Researcher: The target is a bacterial VOC family protein: MSETSVPQGFNTVMPYLILDGAAAEIEFLKKVLGASINELVEMEGGKVRHAELHIGNSMVMLADSREDLPARPTMMYVYVVDVDETYSRAMAAGAVSEREPSDEFYGDRTAGLRTASGMQWYIATHTGRTW

The starting binder is a nanobody: QVQLQESGGGLVQAGGSLRLSCAASGTIFNIVAMGWYRQAPGKERELVAGITFGGRTGYADSVKGRFTISRDNAKNTVYLQMNSLKPEDTAVYYCAVQTLEKWLKTNAFNYWGQGTQVTVSS

Predicted complex (target, then binder):
Amino acid sequence: MSETSVPQGFNTVMPYLILDGAAAEIEFLKKVLGASINELVEMEGGKVRHAELHIGNSMVMLADSREDLPARPTMMYVYVVDVDETYSRAMAAGAVSEREPSDEFYGDRTAGLRTASGMQWYIATHTGRTW
Amino acid sequence: QVQLQESGGGLVQAGGSLRLSCAASGTIFNIVAMGWYRQAPGKERELVAGITFGGRTGYADSVKGRFTISRDNAKNTVYLQMNSLKPEDTAVYYCAVQTLEKWLKTNAFNYWGQGTQVTVSS
Repeated sequence: MSETSVPQGFNTVMPYLILDGAAAEIEFLKKVLGASINELVEMEGGKVRHAELHIGNSMVMLADSREDLPARPTMMYVYVVDVDETYSRAMAAGAVSEREPSDEFYGDRTAGLRTASGMQWYIATHTGRTW
Repeated sequence: QVQLQESGGGLVQAGGSLRLSCAASGTIFNIVAMGWYRQAPGKERELVAGITFGGRTGYADSVKGRFTISRDNAKNTVYLQMNSLKPEDTAVYYCAVQTLEKWLKTNAFNYWGQGTQVTVSS
């Protein structure tokens, strides 16, 4: 039985990230968060007109900014299998550390990083350890 | 700047109960978590219990099952219900808050109350 109101592989809510350097962000997301491309439409200069990426059970969309649509980087909180490994991959891929991995009192282990687009990616693994 | 007003400490017999309260005021709209730390003589300050604005909680192993943290967001107040108190619970208890901007850079709490003494007699 299909979900007629939400297309297969899409989510009820999907971020649309308008960035300077969307193509580089896509490569970062592929390398670090295991993103896979569902749709990619380019425009002049290797810029991204529209992209759709699967990350885990979710979908995010991206596009490069343009005159009438300014870049609006934001913060995303992302659950991953292993925050320490993901953080290491992020650093190797050139992201800037906002915060090294550490345990939260509410059962997550979290880290924060920032990419060249200005996006902040906070990554977490739910460990169940309350400290 | 956040100001924290603690109350509810005191002297109690072992096995007894106390309820601590902490009201936050000032620039409170940035608070994402509140919690209680304690420091006994000769010991390092330790996180006892924390609660996020969304209601997720965590407890130190030494107090699980005996202490309950709760909050009233309308009053910007956090409570610590302390049951089955032991002499080992004797300490100064500090209310603490964590703001979003601090959490983004470190997971440390960044505003602290003056502390309230809890003394559990055997």

Modeller: All the structures and outcomes we discuss are computed, not measured.

Researcher: Round one puts valine in place of binder Thr57 and tryptophan in place of Lys105. What happens?

Modeller: Thr57 grazes target Phe105, Tyr106 and Thr130; Lys105 grazes target Glu98 and Arg99. The pair ranks far worse than the starting design, which remains our reference, the best so far. No reliable placement emerges to show why.

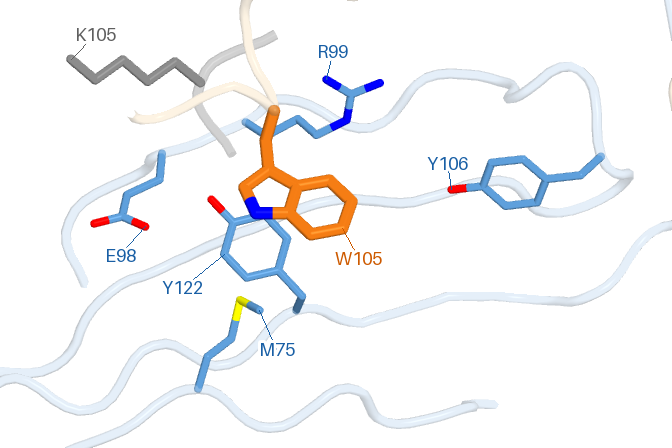
Tryptophan (orange) in place of binder Lys105 (gray), with target residues including Glu98 and Arg99 in blue. In every panel, a dashed line is a polar contact in that particular model; some don't hold up in repeat predictions, and the text doesn't count them.

Researcher: What about glycine in place of Arg56 and valine in place of Leu104?

Modeller: Arg56 rests against target Tyr106, hydrogen-bonds to its backbone and forms a salt bridge with target Asp108. Leu104 nestles against target Met75 and Tyr122, with its backbone hydrogen-bonded to the latter. The modelled interaction gets much weaker. The binder's position becomes uncertain, perhaps because both contacting side chains shrink.

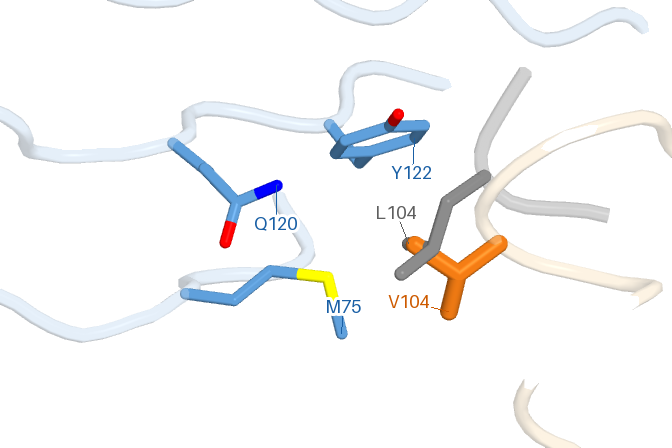
Valine in place of Leu104, with target Met75 and Tyr122.

Researcher: And leucine in place of Arg56, with glutamine in place of Lys105?

Modeller: Arg56 holds target Tyr106 and Asp108, while Lys105 skims Glu98 and Arg99. This ranks worse. Glutamine makes the same light contacts, and leucine still meets Tyr106 but loses the hydrogen bond and salt bridge, a plausible cost.

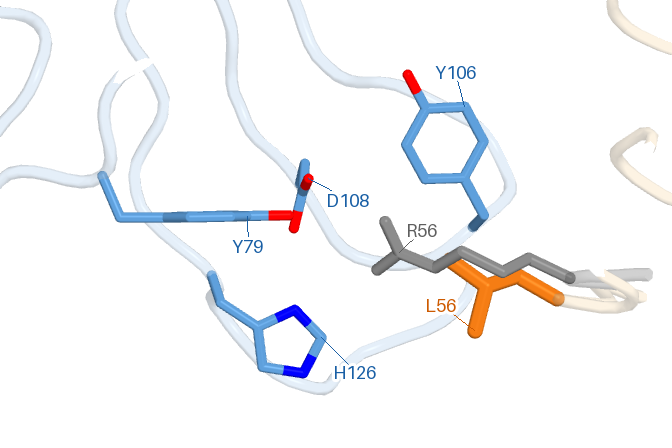
Leucine in place of Arg56, with target Tyr106 and Asp108.

Researcher: What does alanine in place of Gly58 do?

Modeller: This CDR2 glycine lightly touches target Phe105 and Thr130. The change is predicted to destabilize the complex. Yet alanine fits against both and target Trp131, and the backbone of binder Leu47 gains a hydrogen bond to Trp131. The contacts don't explain the result.

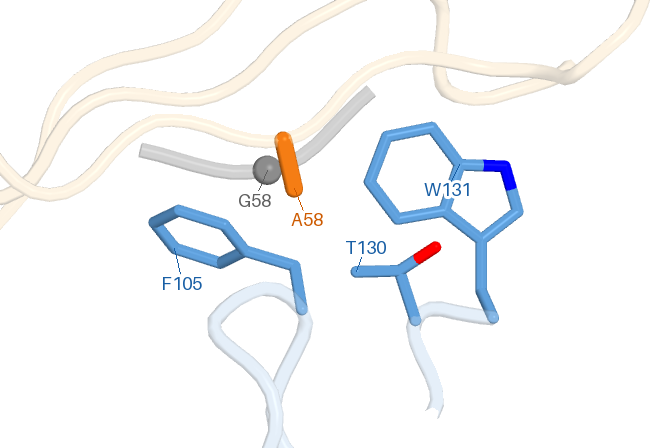
Alanine in place of Gly58, with target Phe105, Thr130 and Trp131.

Researcher: How about asparagine in place of Ala33?

Modeller: Ala33, in CDR1, lies against target Phe105. The design ranks better and becomes the reference. Asparagine keeps that contact. Binder Trp103 gains a hydrogen bond to target Tyr106 but loses packing with Arg99 and Glu104, and binder Asn107 loses its bond to target Ser102. The larger side chain may act indirectly, by shifting how CDR3 sits.

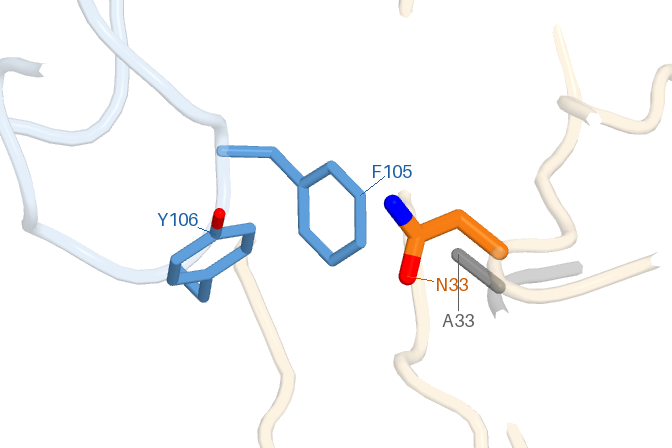
Asparagine in place of Ala33, with target Phe105 and Tyr106.

Researcher: With Asn33 carried forward, what about proline in place of Arg56?

Modeller: Arg56 still engages target Tyr106 and Asp108. The modelled interaction gets weaker. Proline only brushes target Phe105 and Tyr106, probably because it lacks arginine's reach and hydrogen-bond donors.

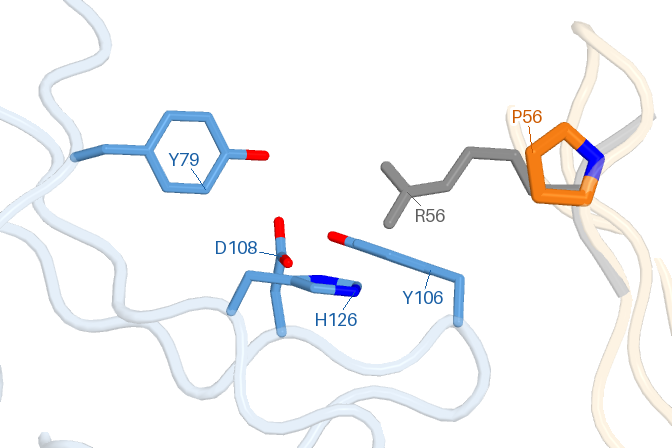
Proline in place of Arg56, with target Tyr106 and Asp108.

Researcher: Round seven has arginine in place of Leu104 and serine in place of Asn107.

Modeller: Leu104 covers target Met75 and Tyr122, and Asn107 hydrogen-bonds to the backbone of target Asp103. Together the changes rank far worse. Serine keeps that bond and adds others to target Ser102 and Glu104. Arginine loses the packing against Tyr122, and binder Trp103 loses its bond to Glu104. Those losses may outweigh the gains, though neither change is isolated here.

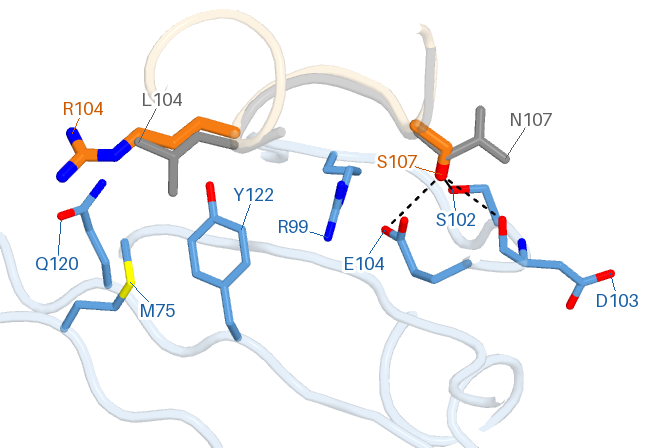
Arginine in place of Leu104 and serine in place of Asn107, with target Met75, Ser102, Glu104 and Tyr122.

Researcher: And proline in place of Leu104?

Modeller: The leucine sits against target Met75 and Tyr122. Replacing it is predicted to destabilize the complex greatly. Proline touches both, but the backbone bond to Tyr122 gives way to one with target Arg99. Binder Trp103 loses its packing against target Tyr77 and its bonds to Arg99 and Glu104. Proline's rigid ring and missing backbone NH likely distort the loop.

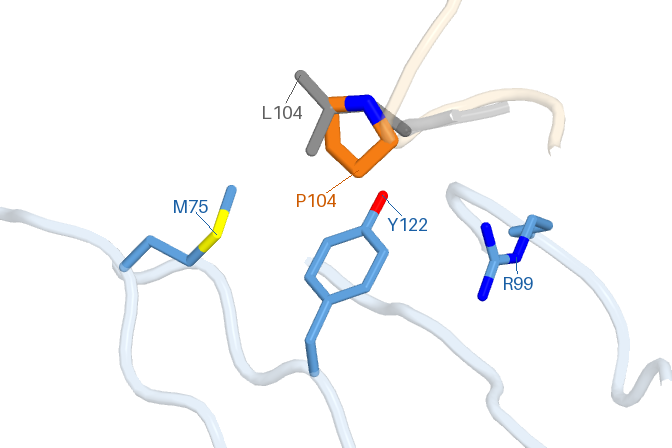
Proline in place of Leu104, with target Met75, Arg99 and Tyr122.

Researcher: What of asparagine in place of Tyr59 and glycine in place of Thr106?

Modeller: Tyr59 skims target Thr130 and Trp131, and Thr106 skims target Arg99. This round ranks worse. Those light contacts persist, but binder Asn107 loses its bond to target Asp103. Glycine might loosen CDR3, although either change could be responsible.

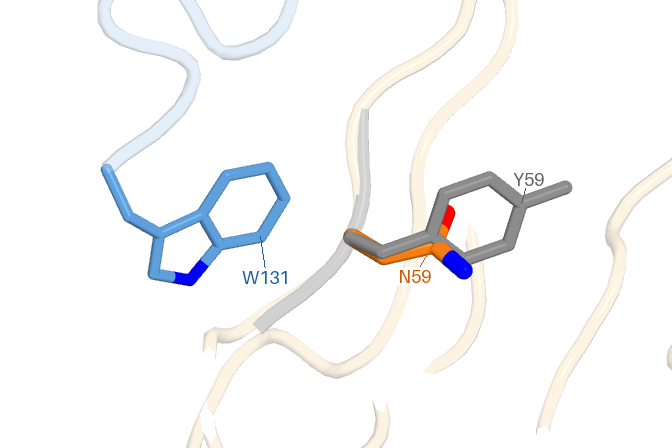
Asparagine in place of Tyr59, with target Trp131.

Researcher: Next is leucine in place of Arg56, with methionine in place of Leu104.

Modeller: Arg56 meets target Tyr106 and Asp108; Leu104 meets Met75 and Tyr122. The modelled interaction weakens. Leu56 only grazes target Phe105 and Tyr106, while methionine keeps Tyr122 but loses Met75. Both losses may contribute.

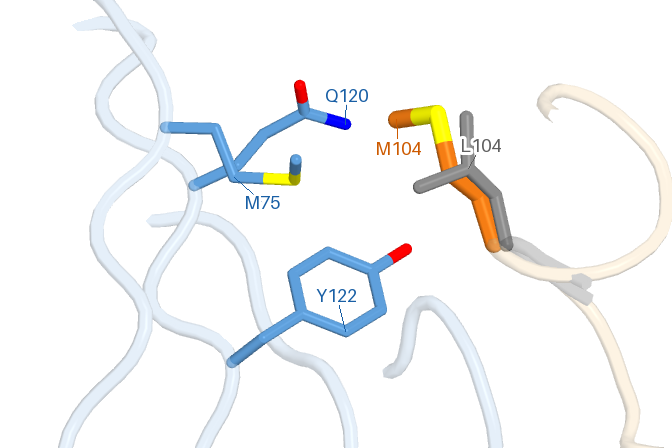
Methionine in place of Leu104, with target Met75 and Tyr122.

Researcher: How do phenylalanine in place of Gly50 and leucine in place of Ile51 fare?

Modeller: Both original CDR2 residues make glancing contact with target Phe105. The pair ranks far worse, with no dependable binding geometry. Possibly there is no room for a ring at binder position 50.

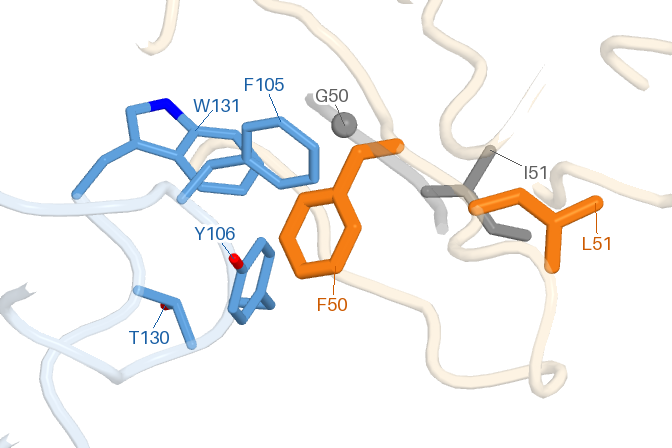
Phenylalanine in place of Gly50 and leucine in place of Ile51, with target Phe105 and Trp131.

Researcher: And aspartate in place of Gly50, with isoleucine in place of Leu104?

Modeller: Gly50 borders target Phe105, and Leu104 lies against Met75 and Tyr122. The modelled interaction gets much weaker, and the binder cannot be placed reliably. A charge beside the aromatic ring could be costly, as could isoleucine's branching near the backbone.

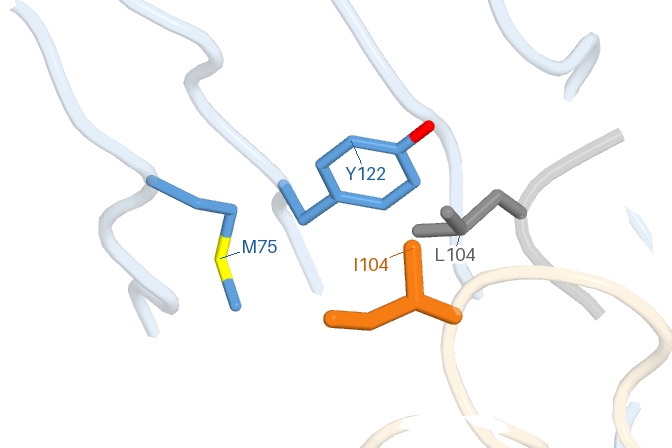
Isoleucine in place of Leu104, with target Met75 and Tyr122.

Researcher: What about isoleucine in place of Tyr59 and serine in place of Asn107?

Modeller: Tyr59 brushes target Thr130 and Trp131, while Asn107 bonds to the backbone of target Asp103. The pair is predicted to stabilize the complex, giving a new reference. Isoleucine grazes Trp131, and serine hydrogen-bonds to target Ser102. The binder's framework Asp61 now bonds to Thr130, lies against Trp131 and pairs with it backbone to backbone, though binder Arg56 loses its salt bridge. Closer framework contact may explain the gain, but neither change can take sole credit.

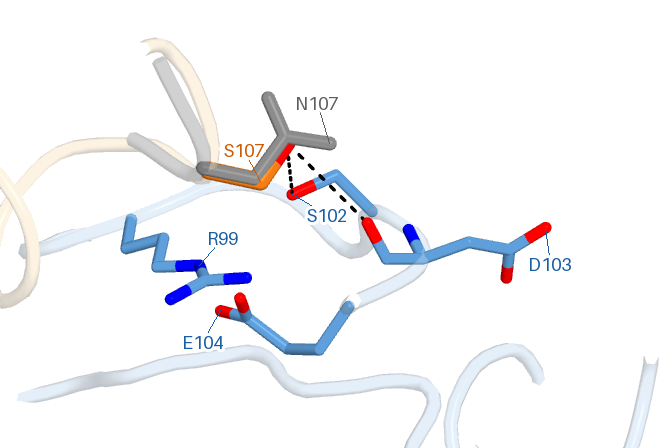
Serine in place of Asn107, with target Ser102 and Asp103.

Researcher: Keeping Asn33, Ile59 and Ser107, what does arginine in place of Leu104 do?

Modeller: Leu104 still covers target Met75 and Tyr122. The design ranks far worse. Arginine keeps those contacts and binder Arg56 regains its salt bridge, but binder Trp103 loses its hydrogen bond to target Glu104. The cost may lie in disturbing that neighbouring tryptophan.

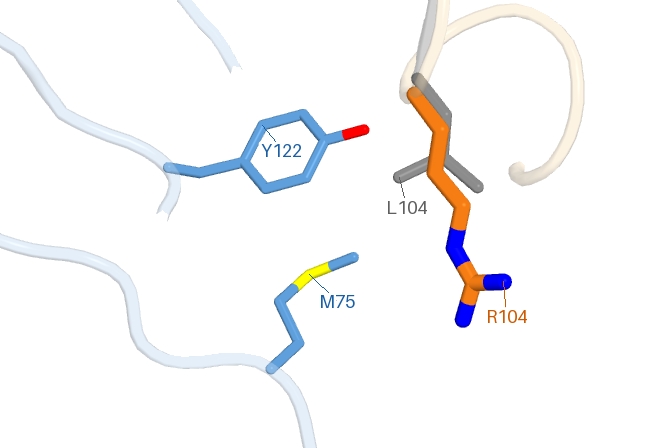
Arginine in place of Leu104, with target Met75 and Tyr122.

Researcher: And arginine in place of Leu104 together with threonine in place of Ile28?

Modeller: Leu104 has the same partners, and Ile28, in CDR1, has no lasting target contact. This ranks about level with the reference, which stays. Arginine holds target Tyr122 but loses Met75, while binder Trp103 keeps its bonds. Threonine appears to offset arginine's penalty, but it makes no steady contact either, so how is unclear.

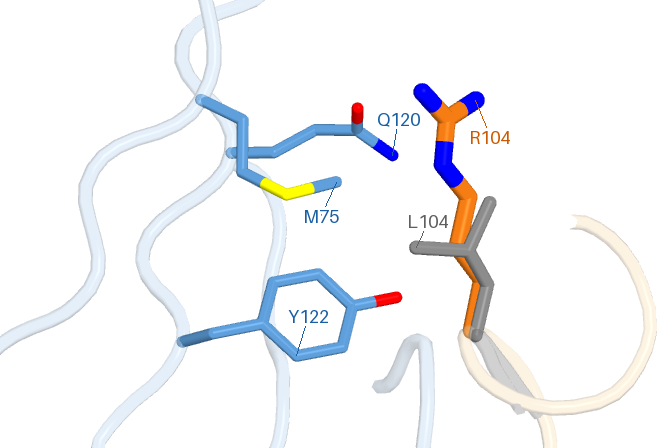
Arginine in place of Leu104, with target Met75, Gln120 and Tyr122.

Researcher: What happens with serine in place of Thr106?

Modeller: Thr106 lightly touches target Arg99. The modelled interaction is essentially unchanged, and the reference stands. Serine makes the same contact, suggesting that threonine's methyl group adds little.

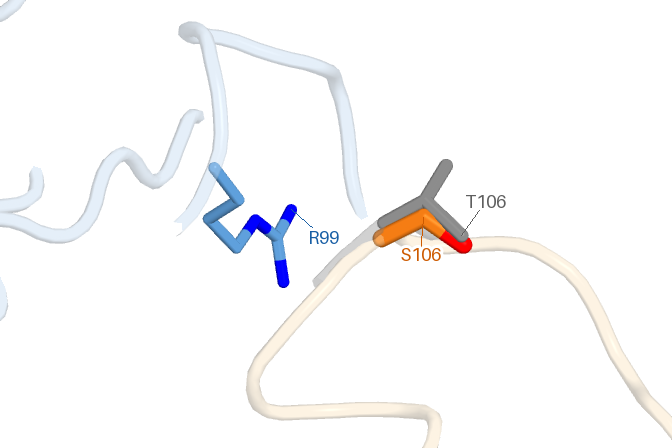
Serine in place of Thr106, with target Arg99.

Researcher: How about proline in place of Gly58 and tyrosine in place of Leu104?

Modeller: Gly58 now skims target Phe105 and Trp131; Leu104 rests against Met75 and Tyr122. These changes are predicted to destabilize the complex severely. No trustworthy arrangement emerges, so backbone strain from proline and crowding by tyrosine are only guesses.

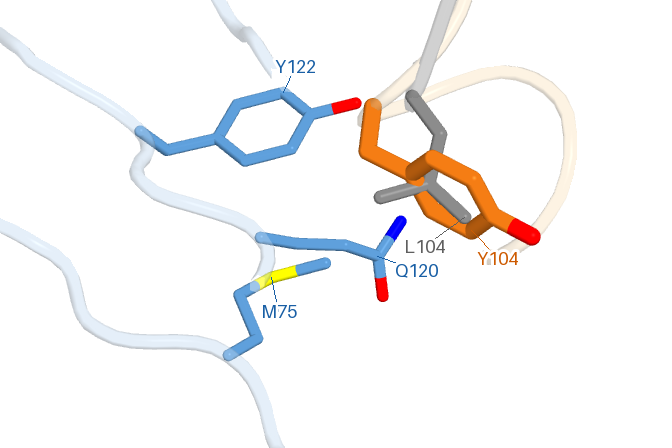
Tyrosine in place of Leu104, with target Met75 and Tyr122.

Researcher: And isoleucine in place of Arg56, with threonine in place of Ser107?

Modeller: Arg56 leans on target Tyr106 and bonds to its backbone, while Ser107 bonds to target Ser102. The result ranks far worse. Both hydrogen bonds disappear, although isoleucine still meets Tyr106. Binder Asp61 loosens its hold on target Thr130 and Trp131, and binder Trp103 loses its backbone bond to target Arg99. The branched replacements may shift the whole binder.

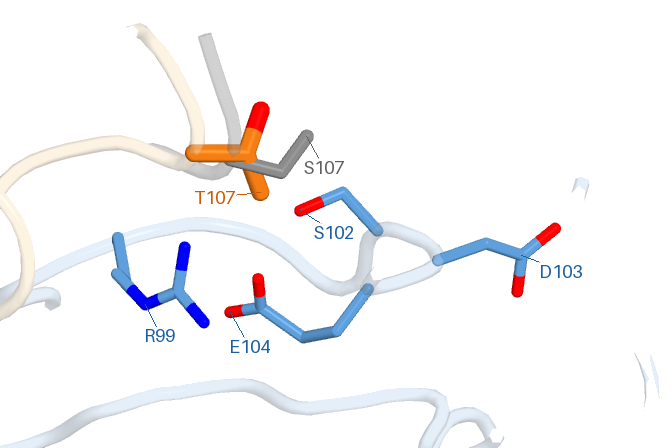
Threonine in place of Ser107, with target Arg99, Ser102, Asp103 and Glu104.

Researcher: Which design is best overall?

Modeller: The one from round thirteen, carrying Asn33, Ile59 and Ser107. It ranks far better than the start, and its interface is predicted with confidence: QVQLQESGGGLVQAGGSLRLSCAASGTIFNIVNMGWYRQAPGKERELVAGITFGGRTGIADSVKGRFTISRDNAKNTVYLQMNSLKPEDTAVYYCAVQTLEKWLKTSAFNYWGQGTQVTVSS

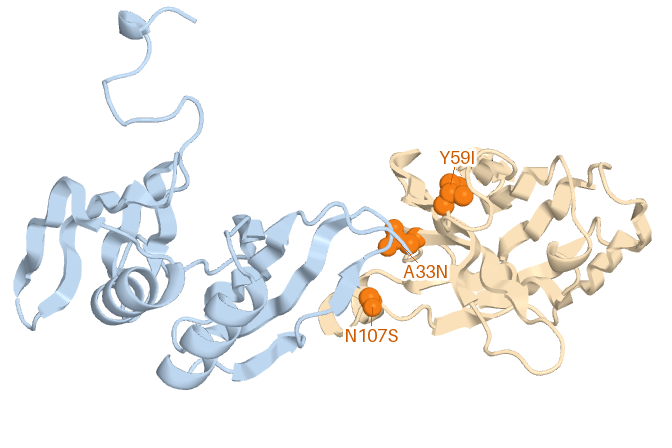
The final complex, with the target pale blue, the binder pale orange and side chains differing from the start as orange spheres.

Researcher: What does this target want from a binder?

Modeller: The predictions favor a hydrophobic CDR3 pair against the target's strands. Binder Trp103 meets target Tyr77 and Tyr122 and hydrogen-bonds to Arg99, Glu104 and Tyr106, while binder Leu104 covers Met75 and Tyr122. A small, polar serine at binder position 107 reaches target Ser102 and is favored in combination with Ile59.

They also favor surrounding target Phe105 with binder Asn33, Thr52 and Phe109, and keeping the long, hydrogen-bonding Arg56 against target Tyr106; its salt bridge appears dispensable. The binder's framework Leu47, Ala60 and Asp61 cradle target Trp131.

They disfavor replacing Arg56 or enlarging Gly58, and probably Gly50, which changes only in pairs. Leucine is the safest choice at binder position 104: proline ranks far worse, and arginine draws level only alongside Thr28.